A helical minibinder against a dienelactone hydrolase domain protein

The starting design is an 82-residue helical minibinder that lays its first and third helices against a dienelactone hydrolase domain-containing protein from Alphaproteobacteria. All structures and binding outcomes here come from computation, not measurement.

Target sequence: MTVRTCFVGFQTASGLTLAGKLSIPAEAANAPAVLICHGSDGVDGRGDYYSGQLNTAGIVTLEVDMWSARGTARGAAARPRTPIETLDDAFSAKAFLAAQPEVNPDCIGIMGFSWGGVVTLLSATSEAVSRHSATPFRAHVANYPVVWAYEVVPGLSLQGLTGAPILIQCGDADAYDDPDGLDQLMARLPEASRRLIQTVIYPGAGHGFDRDLPPQTINDPFAHKGQGGPVLMQFDPVAAKSAQLAAVAFFSLTLRPPSGEQNGRETGPRRRLNDRPAGQAKGRPPSGRRPKR

Starting binder: MDEDEIMWELLKILLKLARKLVRASKGGEVDDEEIEEDEEEFLELLAELAKEFDEEAAEIVEKFFETIVKAIKEAAEKKGKK

The two are predicted to dock like this:
């Protein structure tokens, strides 16, 4: 599979010009797309790790660089105060993807890890979509998104979800959370939210388990359930591969054209699991609404 | 079950197997009977998806299932030899 890669620029609603790495499979036509959101260290090898396999599956990818336009040094001390502040980046990147001629604007997903995982989960809320005058992502994959914080930290609520499916992937050795932190989160959520979320907990995997670099201890104020302190980031090659396969499978199934069409059939663009808000307009650039069926 | 419910259940089985792969890679026990049970449930749901709803979707999930199951069996053979 030949993949065309280029670096692009686009504006956020707040006036930043963000950079991104756009990768388009050569055969892409009306293709699904996935936005990839990095962690606190900024763009690293994790984006390419997922984009490579997503591209092999025919999915366009855009990895947004949330740090360079801000002039931000990397790491916890230099980043914006909360991931909420970079939600605008994610929705602006979605709009950019929706405008690409190769992309089906109704089939755009998001994934991210750590900071980007929090952005990913918050983007799945009706409040975030409404606040940013955006349209919902079709599907979400959040890797180690600091699971203790939801329903605890003000502004981090998952109780009003858009209806689009969510996968959360964590390890039980992640020093941000208790080993069963993801189970605790699920227990705190209402049933309406839980039914949209699938989870996996990889035995022995830590925060950043898919980061293929030498072991590194970082210090982060959200670590240890918000007490702060050291976190070992250590590559776990089997967990990383499992998470990659799971993410690609999840998006390959959730970003398909609506079912009801058979092989050799044209797809009707309408109206499936991703409930659009009432009043979502037709004819908006890439607003995948429409009771077209 | 409708198509979305079938696909959701198929994804659950894939995630369960992904977790078992990681456990096996770290020397954890993998029960062949459990794998066979997961495989049987997967194939039943897969056949329903392909026959009643969407053959293309069924091919996608089958491919990932085969990949994960193969990796689990390879991890289990390596443990048994060493």
């Amino acid at each position: 599979m030949t993949v065309r890669t280029c670096f692009v620029g686009f504006q956020t609603a707040s006036g930043l010009t963000l950079a991104g790495k756009l990768s388009i499979p050569a055969e892409a036509a009306n293709a699904p797309a996935v936005l990839i959101c990095h962690g606190s260290d900024g763009v690293d090898g994790r984006g390419d790790y997922y984009s490579g396999q997503l591209n092999t599956a025919g999915i366009v990818t855009l990895e947004v660089d949330m740090w360079s336009a801000r002039g931000t040094a990397r790491g916890a001390a230099a980043r914006p105060r909360t991931p909420i502040e970079t939600l605008d980046d994610a929705f602006s990147a979605k709009a950019f993807l929706a405008a690409q001629p190769e992309v089906n604007p109704d089939c755009i997903g998001i994934m991210g890890f750590s900071w980007g995982g929090v952005v990913t989960l918050l983007s799945a809320t009706s409040e975030a979509v409404s606040r940013h005058s955006a349209t919902p992502f079709r599907a979400h994959v959040a890797n180690y998104p600091v699971v203790w914080a939801y329903e605890v930290v003000p502004g981090l609520s998952l109780q009003g979800l858009t209806g689009a499916p969510i996968l959360i992937q964590c390890g039980d050795a992640d020093a941000y959370d208790d080993p069963d932190g993801l189970d605790q989160l699920m227990a705190r959520l209402p049933e309406a939210s839980r039914r949209l979320i699938q989870t996996v907990i990889y035995p022995g995997a830590g925060h950043g388990f898919d980061r293929d670099l030498p072991p590194q201890t970082i210090n982060d104020p959200f670590a240890h359930k918000g007490q702060g302190g050291p976190v070992l980031m250590q590559f776990d090659p089997v967990a990383a591969k499992s998470a990659q396969l799971a993410a690609v499978a999840f998006f390959s199934l959730t970003l398909r054209p609506p079912s009801g069409e058979q092989n050799g059939r044209e797809t009707g663009p309408r109206r499936r699991l991703n409930d659009r808000p009432a009043g979502q307009a037709k004819g908006r650039p890439p607003s995948g609404r429409r009771p077209k069926r | 079950m409708d198509e979305d419910e079938i696909m959701w259940e198929l994804l659950k089985i894939l995630l369960k197997l992904a977790r078992k792969l990681v456990r096996a890679s770290k020397g954890g026990e993998v029960d062949d009977e459990e794998i066979e049970e997961d495989e049987e449930e997967f194939l039943e749901l897969l056949a329903e998806l392909a026959k009643e709803f969407d053959e293309e979707a069924a091919e996608i999930v089958e491919k990932f299932f085969e990949t994960i199951v193969k990796a689990i069996k390879e991890a289990a053979e390596k443990k048994g030899k060493k």

Helix 1 makes most of the interface. The binder's W8 and L15 lie on the target's strands around Q198, while its M7 and L11 meet a target helix around L253. Farther along, the binder's V22 sits among the target's Y202, P203, V238 and A239, and its K26 reaches the target's D236. From helix 3, the binder's V61, F64 and T67 follow the target helix from L253 back to L245. The binder's E3 and D54 both form salt bridges with the target's R256. This design is the first lead, and each candidate is made from the current lead and compared with it.

1. The I60V change seems to do next to nothing to predicted binding. The binder's I60, on helix 3, only grazes the target's S252, L253 and R256. Valine, a carbon shorter, rests against S252 as the binder resettles, and the binder's D4 picks up a hydrogen bond to the target's S259. So marginal a side chain probably has little to lose by trimming. The starting design remains the lead.

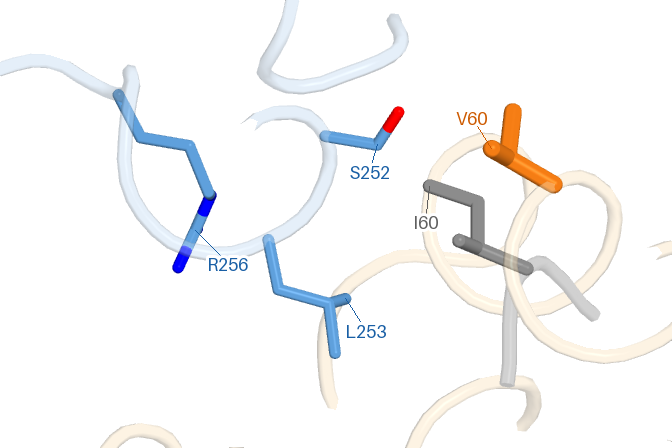
The I60V swap, with the old side chain in gray, the new one in orange and the target's S252, L253 and R256 in blue. The close-ups each come from a single predicted structure, whose polar contacts are dashed; the text follows the consensus of the predictions, so the two can differ.

2. The V22L/F53W/T67P variant's predicted binding falls far short of the current lead's. In the lead, the binder's V22 is nestled among the target's Y202, P203, V238 and A239, its T67 touches the target's L245, and its F53, on helix 2, has no lasting contact with the target. The variant cannot be placed reliably, so there are no new contacts to read. Proline could disrupt helix 3 and leucine could crowd the valine's site, but the three swaps cannot be separated, and all are dropped.

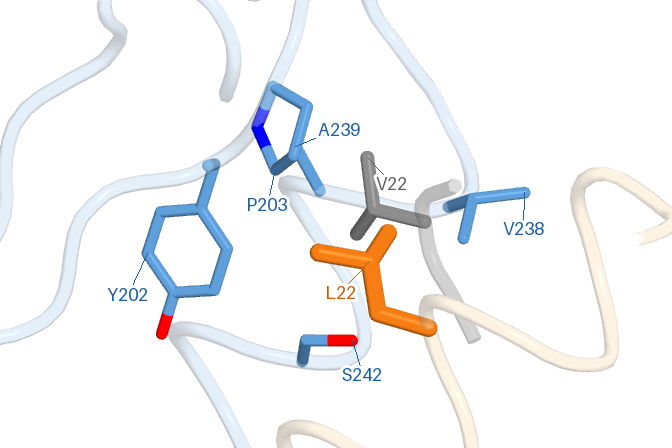
V22L beside the target's Y202, P203, V238, A239 and S242.

3. Modelled binding after V22A is much worse than the current lead's, and again no dependable bound position emerges. Alanine lacks the two methyl groups with which the binder's valine meets the target's Y202, P203, V238 and A239. Since alanine suits a helix well, the likelier problem is a poorly filled hydrophobic pocket. The valine stays.

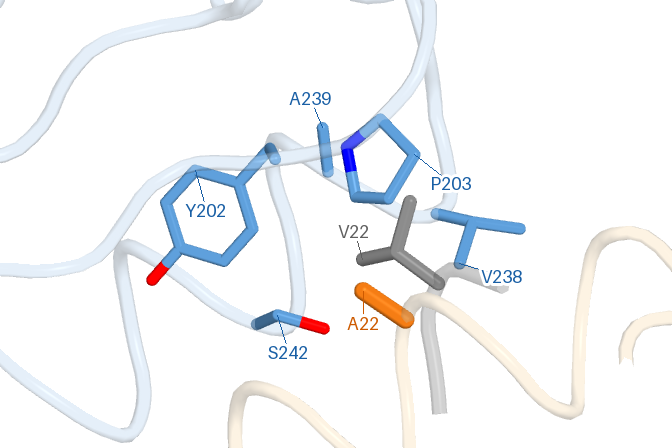
V22A with the target's Y202, P203, V238, A239 and S242.

4. Against the target, the E3F variant is predicted to perform on par with the current lead. Near the start of helix 1, the binder's glutamate pairs with the target's R256 and hydrogen-bonds to S259. Phenylalanine gives up both and leans on R256 instead. A ring against an arginine may be a fair exchange, or these polar contacts at the rim may be worth little. The swap is not kept.

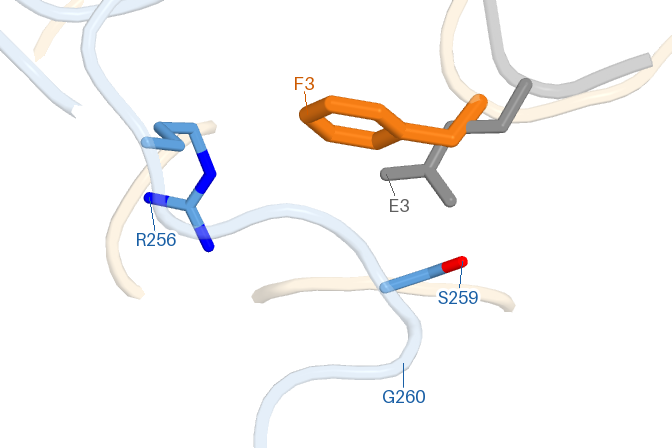
E3F next to the target's R256, S259 and G260.

5. The M7W variant's affinity is estimated to be far lower than the current lead's. The binder's M7, on helix 1, lies against the target's L253 and R256. Tryptophan keeps only L253, and the binder moves. I suspect that a flexible methionine adapts to this space in a way that a broad, rigid ring cannot. M7 is retained.

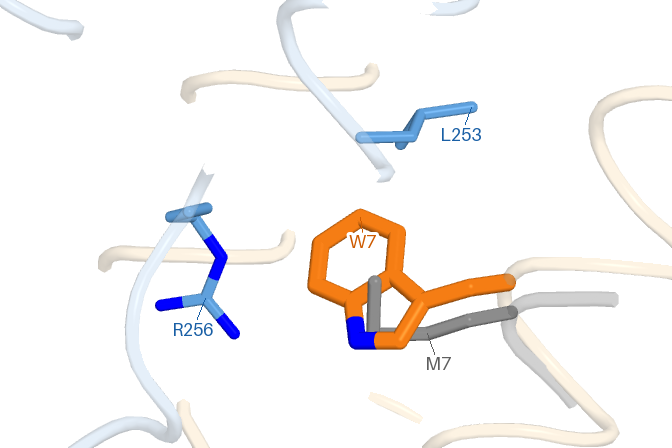
M7W near the target's L253 and R256, with the old binder superimposed on the new pose.

6. L11Y seems to diminish predicted affinity sharply. The binder's L11, one helical turn on, touches the target's F250 and L253. Tyrosine keeps both, adds L167 and A249, and hydrogen-bonds to the backbone of A246. But the binder is displaced: although its I60 now meets the target's S252, its W8 leaves the target's L196, and the backbone at W8 and K12 loses its hydrogen bonds to the target's Q198. The larger ring apparently wins local contacts by levering helix 1 away from the strand. The leucine stays.

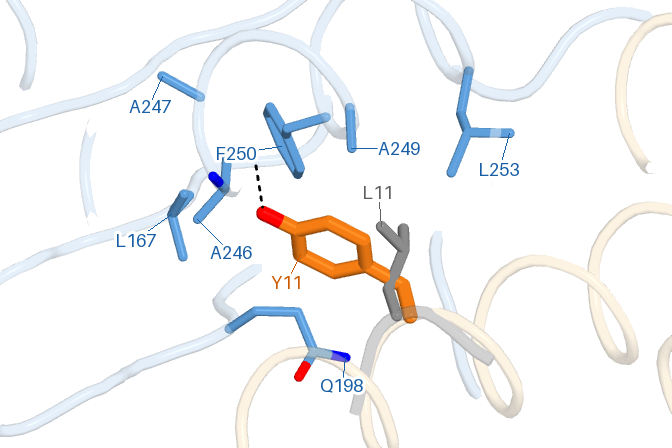
L11Y among the target's L167, Q198, A246, A249, F250 and L253.

7. The L15R change seems to hurt badly in the prediction. The binder's L15, midway along helix 1, covers the target's L167, Q198 and V200. Arginine loses L167, lies along T199 and V200, and hydrogen-bonds to Q198 and the backbone of T199, while the binder changes position. Those bonds look favorable, so the cost may lie in fitting a long, charged side chain between helix and strand. The lead is unchanged.

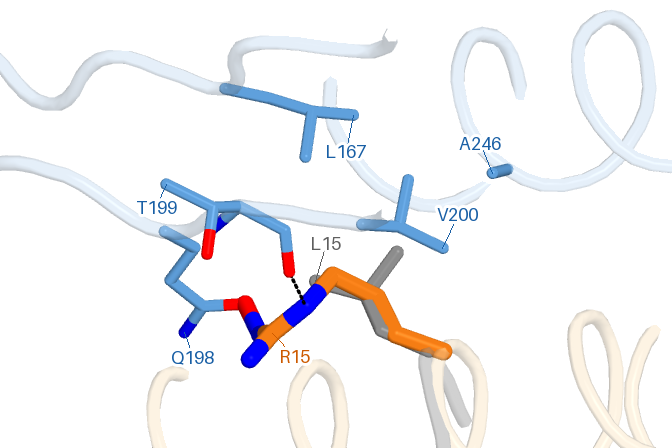
L15R against the target's L167, Q198, T199 and V200.

8. The M7Y/K26R/D54N variant's computed binding underperforms the current lead's by a wide margin. In the reseated binder, Y7 keeps the target's L253 but loses R256, as tryptophan did. The binder's R26 preserves the lysine's salt bridge to the target's D236 and its hydrogen bond to the P203 backbone, but touches G204 without bonding to it. In the loop before helix 3, the binder's neutral N54 only brushes the target's R256, where aspartate made a salt bridge. Any of these could contribute, and none is carried forward.

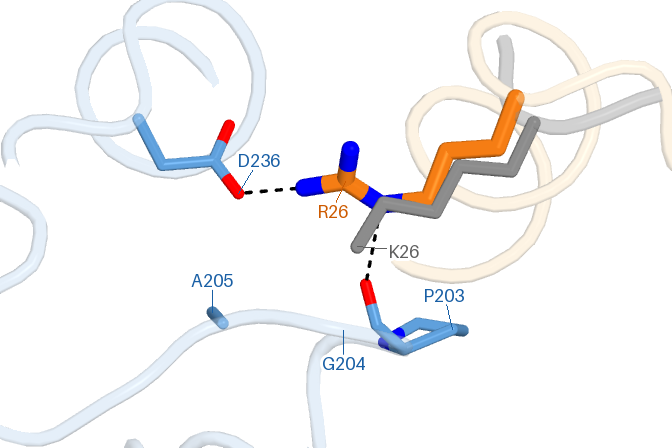
K26R with the target's P203, G204, A205 and D236, the old binder overlaid on the new pose.

9. Predicted binding after L15N is better than the current lead's. Like arginine, the binder's asparagine gives up the target's L167, keeps V200 and hydrogen-bonds to Q198, but it is neutral and about the size of leucine. As the binder adjusts, its A18 backbone bonds to the target's S242, and its E56 gains a salt bridge to the target's R256 while E3 loses one. My reading is that this spot welcomes a polar partner for Q198, provided it is compact and uncharged. L15N becomes the current lead.

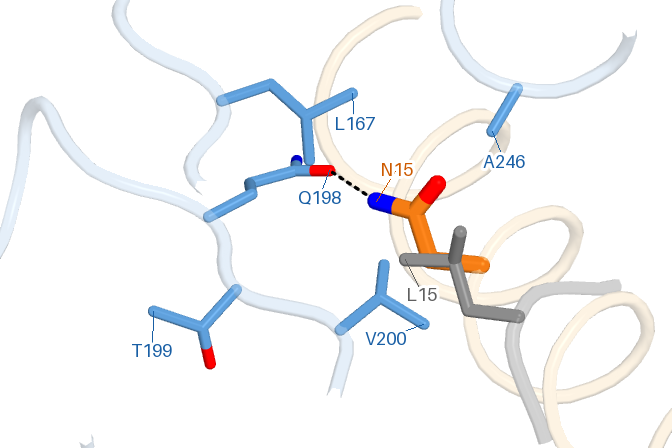
L15N against the target's L167, Q198, T199 and V200.

10. V22A, now made alongside N15, is predicted to perform far worse against the target than the current lead. Once more, shortening the binder's side chain at the target's Y202, P203, V238 and A239 leaves no trustworthy model of the complex. The new hydrogen bonds along helix 1 do not appear to compensate for an underfilled pocket, and V22 remains.

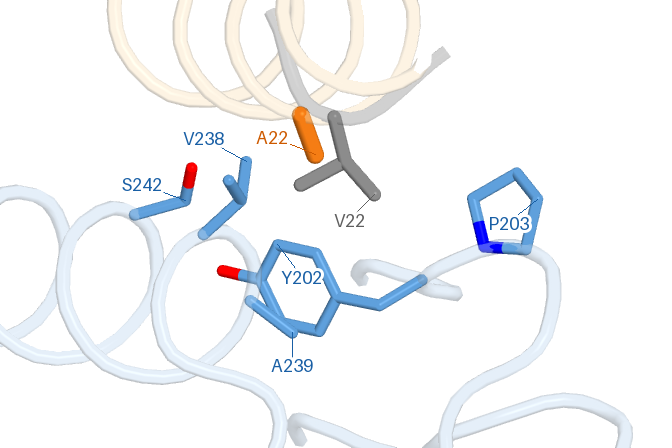
V22A in the N15 background, with the target's Y202, P203, V238 and A239.

11. With I60V added, affinity is estimated to be close to the current lead's. The binder's isoleucine skims the target's S252 and R256, and valine skims only S252. A change in seating brings the binder's L21 onto the target's V238, with no evident benefit. Position 60 again seems indifferent to a small trim, and the isoleucine is kept.

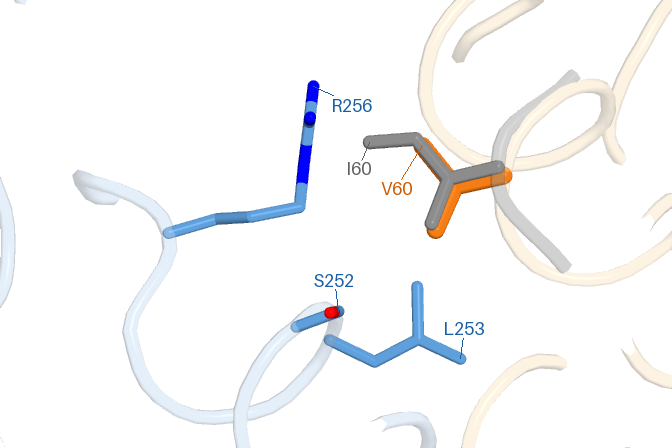
I60V in the N15 background, beside the target's S252, L253 and R256.

12. K26Y seems to weaken modelled affinity severely. At the far end of helix 1, the binder's lysine forms a salt bridge with the target's D236 and a hydrogen bond with the P203 backbone. With tyrosine, the binder's placement becomes too uncertain to interpret. A neutral ring cannot replace that charge pair, which plausibly secures this end of the helix. The lysine stays.

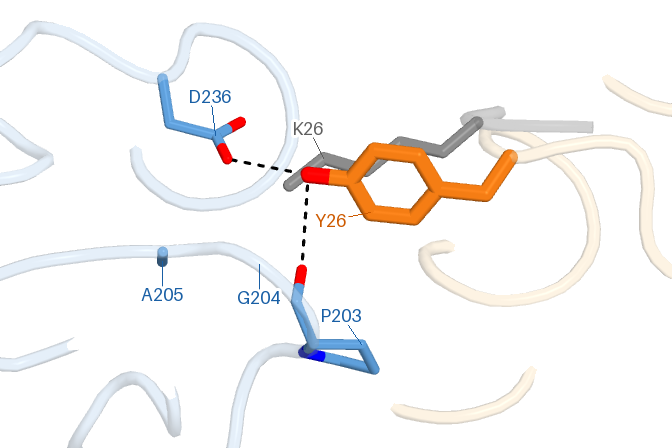
K26Y near the target's P203, G204, A205 and D236.

13. The E55W change seems to hurt predicted binding. Neither glutamate nor tryptophan at this position, at the start of the binder's helix 3, holds a consistent contact with the target. The binder nonetheless moves, gaining contact from L21 to the target's V238 and a hydrogen bond from K26 to the target's G204 backbone. It loses the bond from A18 to the target's S242 and the salt bridge from E56 to the target's R256. The effect looks indirect, and the contacts do not show how the swap causes it. E55 is retained.

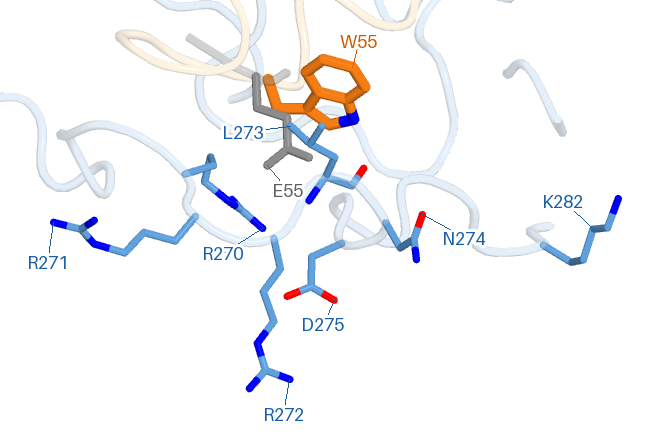
E55W with the target's R270 to D275 and K282.

14. The I6V/V61A/A75V variant's binding is predicted to outperform the current lead's. The binder's positions 6 and 75 make no persistent contact with the target before or after, while position 61, on helix 3, touches the target's L253 as either valine or alanine. The binder resettles and its L21 meets the target's V238, but that also happened in candidates 11 and 13 without an improvement. The contacts therefore do not explain the gain. The helices may fit together differently, though no single swap can be credited. All three join N15 in the current lead.

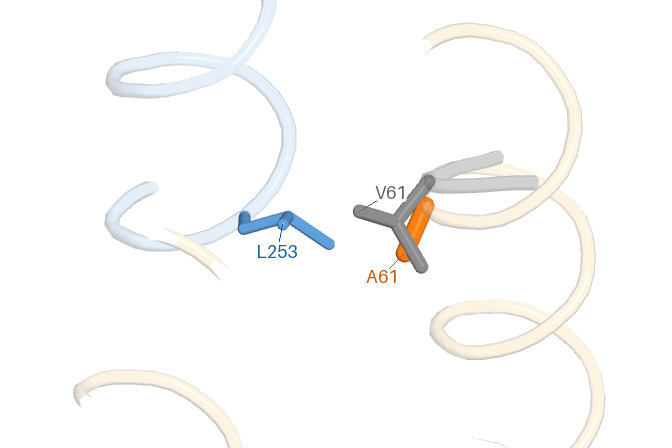
V61A beside the target's L253.

15. Expected binding after D54W is far worse than the current lead's. The binder's loop aspartate forms a salt bridge with the target's R256, whereas tryptophan finds no stable partner on the target. The binder changes position, and its E56 and A57 lose R256 as well, including the E56 salt bridge. D54 probably helps hold the arginine against the start of helix 3, which would also fit the weakened contact with asparagine in candidate 8. The aspartate stays.

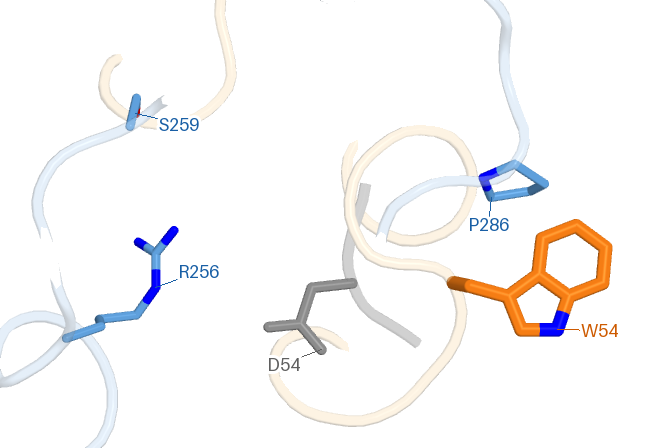
D54W with the target's R256, S259 and P286.

The best design overall is candidate 14, which differs from the start by I6V/L15N/V61A/A75V. Its predicted binding is far better than the starting design's, and its interface is modelled with confidence.

Final binder: MDEDEVMWELLKILNKLARKLVRASKGGEVDDEEIEEDEEEFLELLAELAKEFDEEAAEIAEKFFETIVKAIKEVAEKKGKK

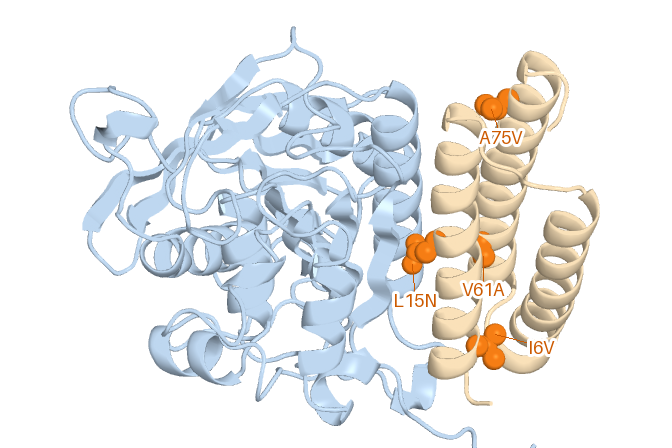
The final complex, with the target in pale blue, the binder in pale orange and the side chains that differ from the start as orange spheres.

For this target, the predictions favor a helix whose side chains fit closely along their site. At binder position 22 they favor valine, filling the pocket formed by the target's Y202, P203, V238 and A239, and at 7 and 11 they favor methionine and leucine against the target's L253. At binder position 15, they prefer a compact, neutral hydrogen-bonding partner for the target's Q198. Charge appears to matter at both ends, with the binder's K26 facing the target's D236 and its D54, supported by E56, facing the target's R256. The binder's W8 and F64 also make broad contacts, but neither was varied, and positions 3 and 60 tolerate the swaps tried.

The predictions argue against large aromatic rings at binder positions 7, 11, 26, 54 and 55, against arginine at 15, and against shrinking 22 to alanine. A side chain that adds contacts of its own can still lower predicted binding, so each swap is best judged by how the whole binder sits afterward.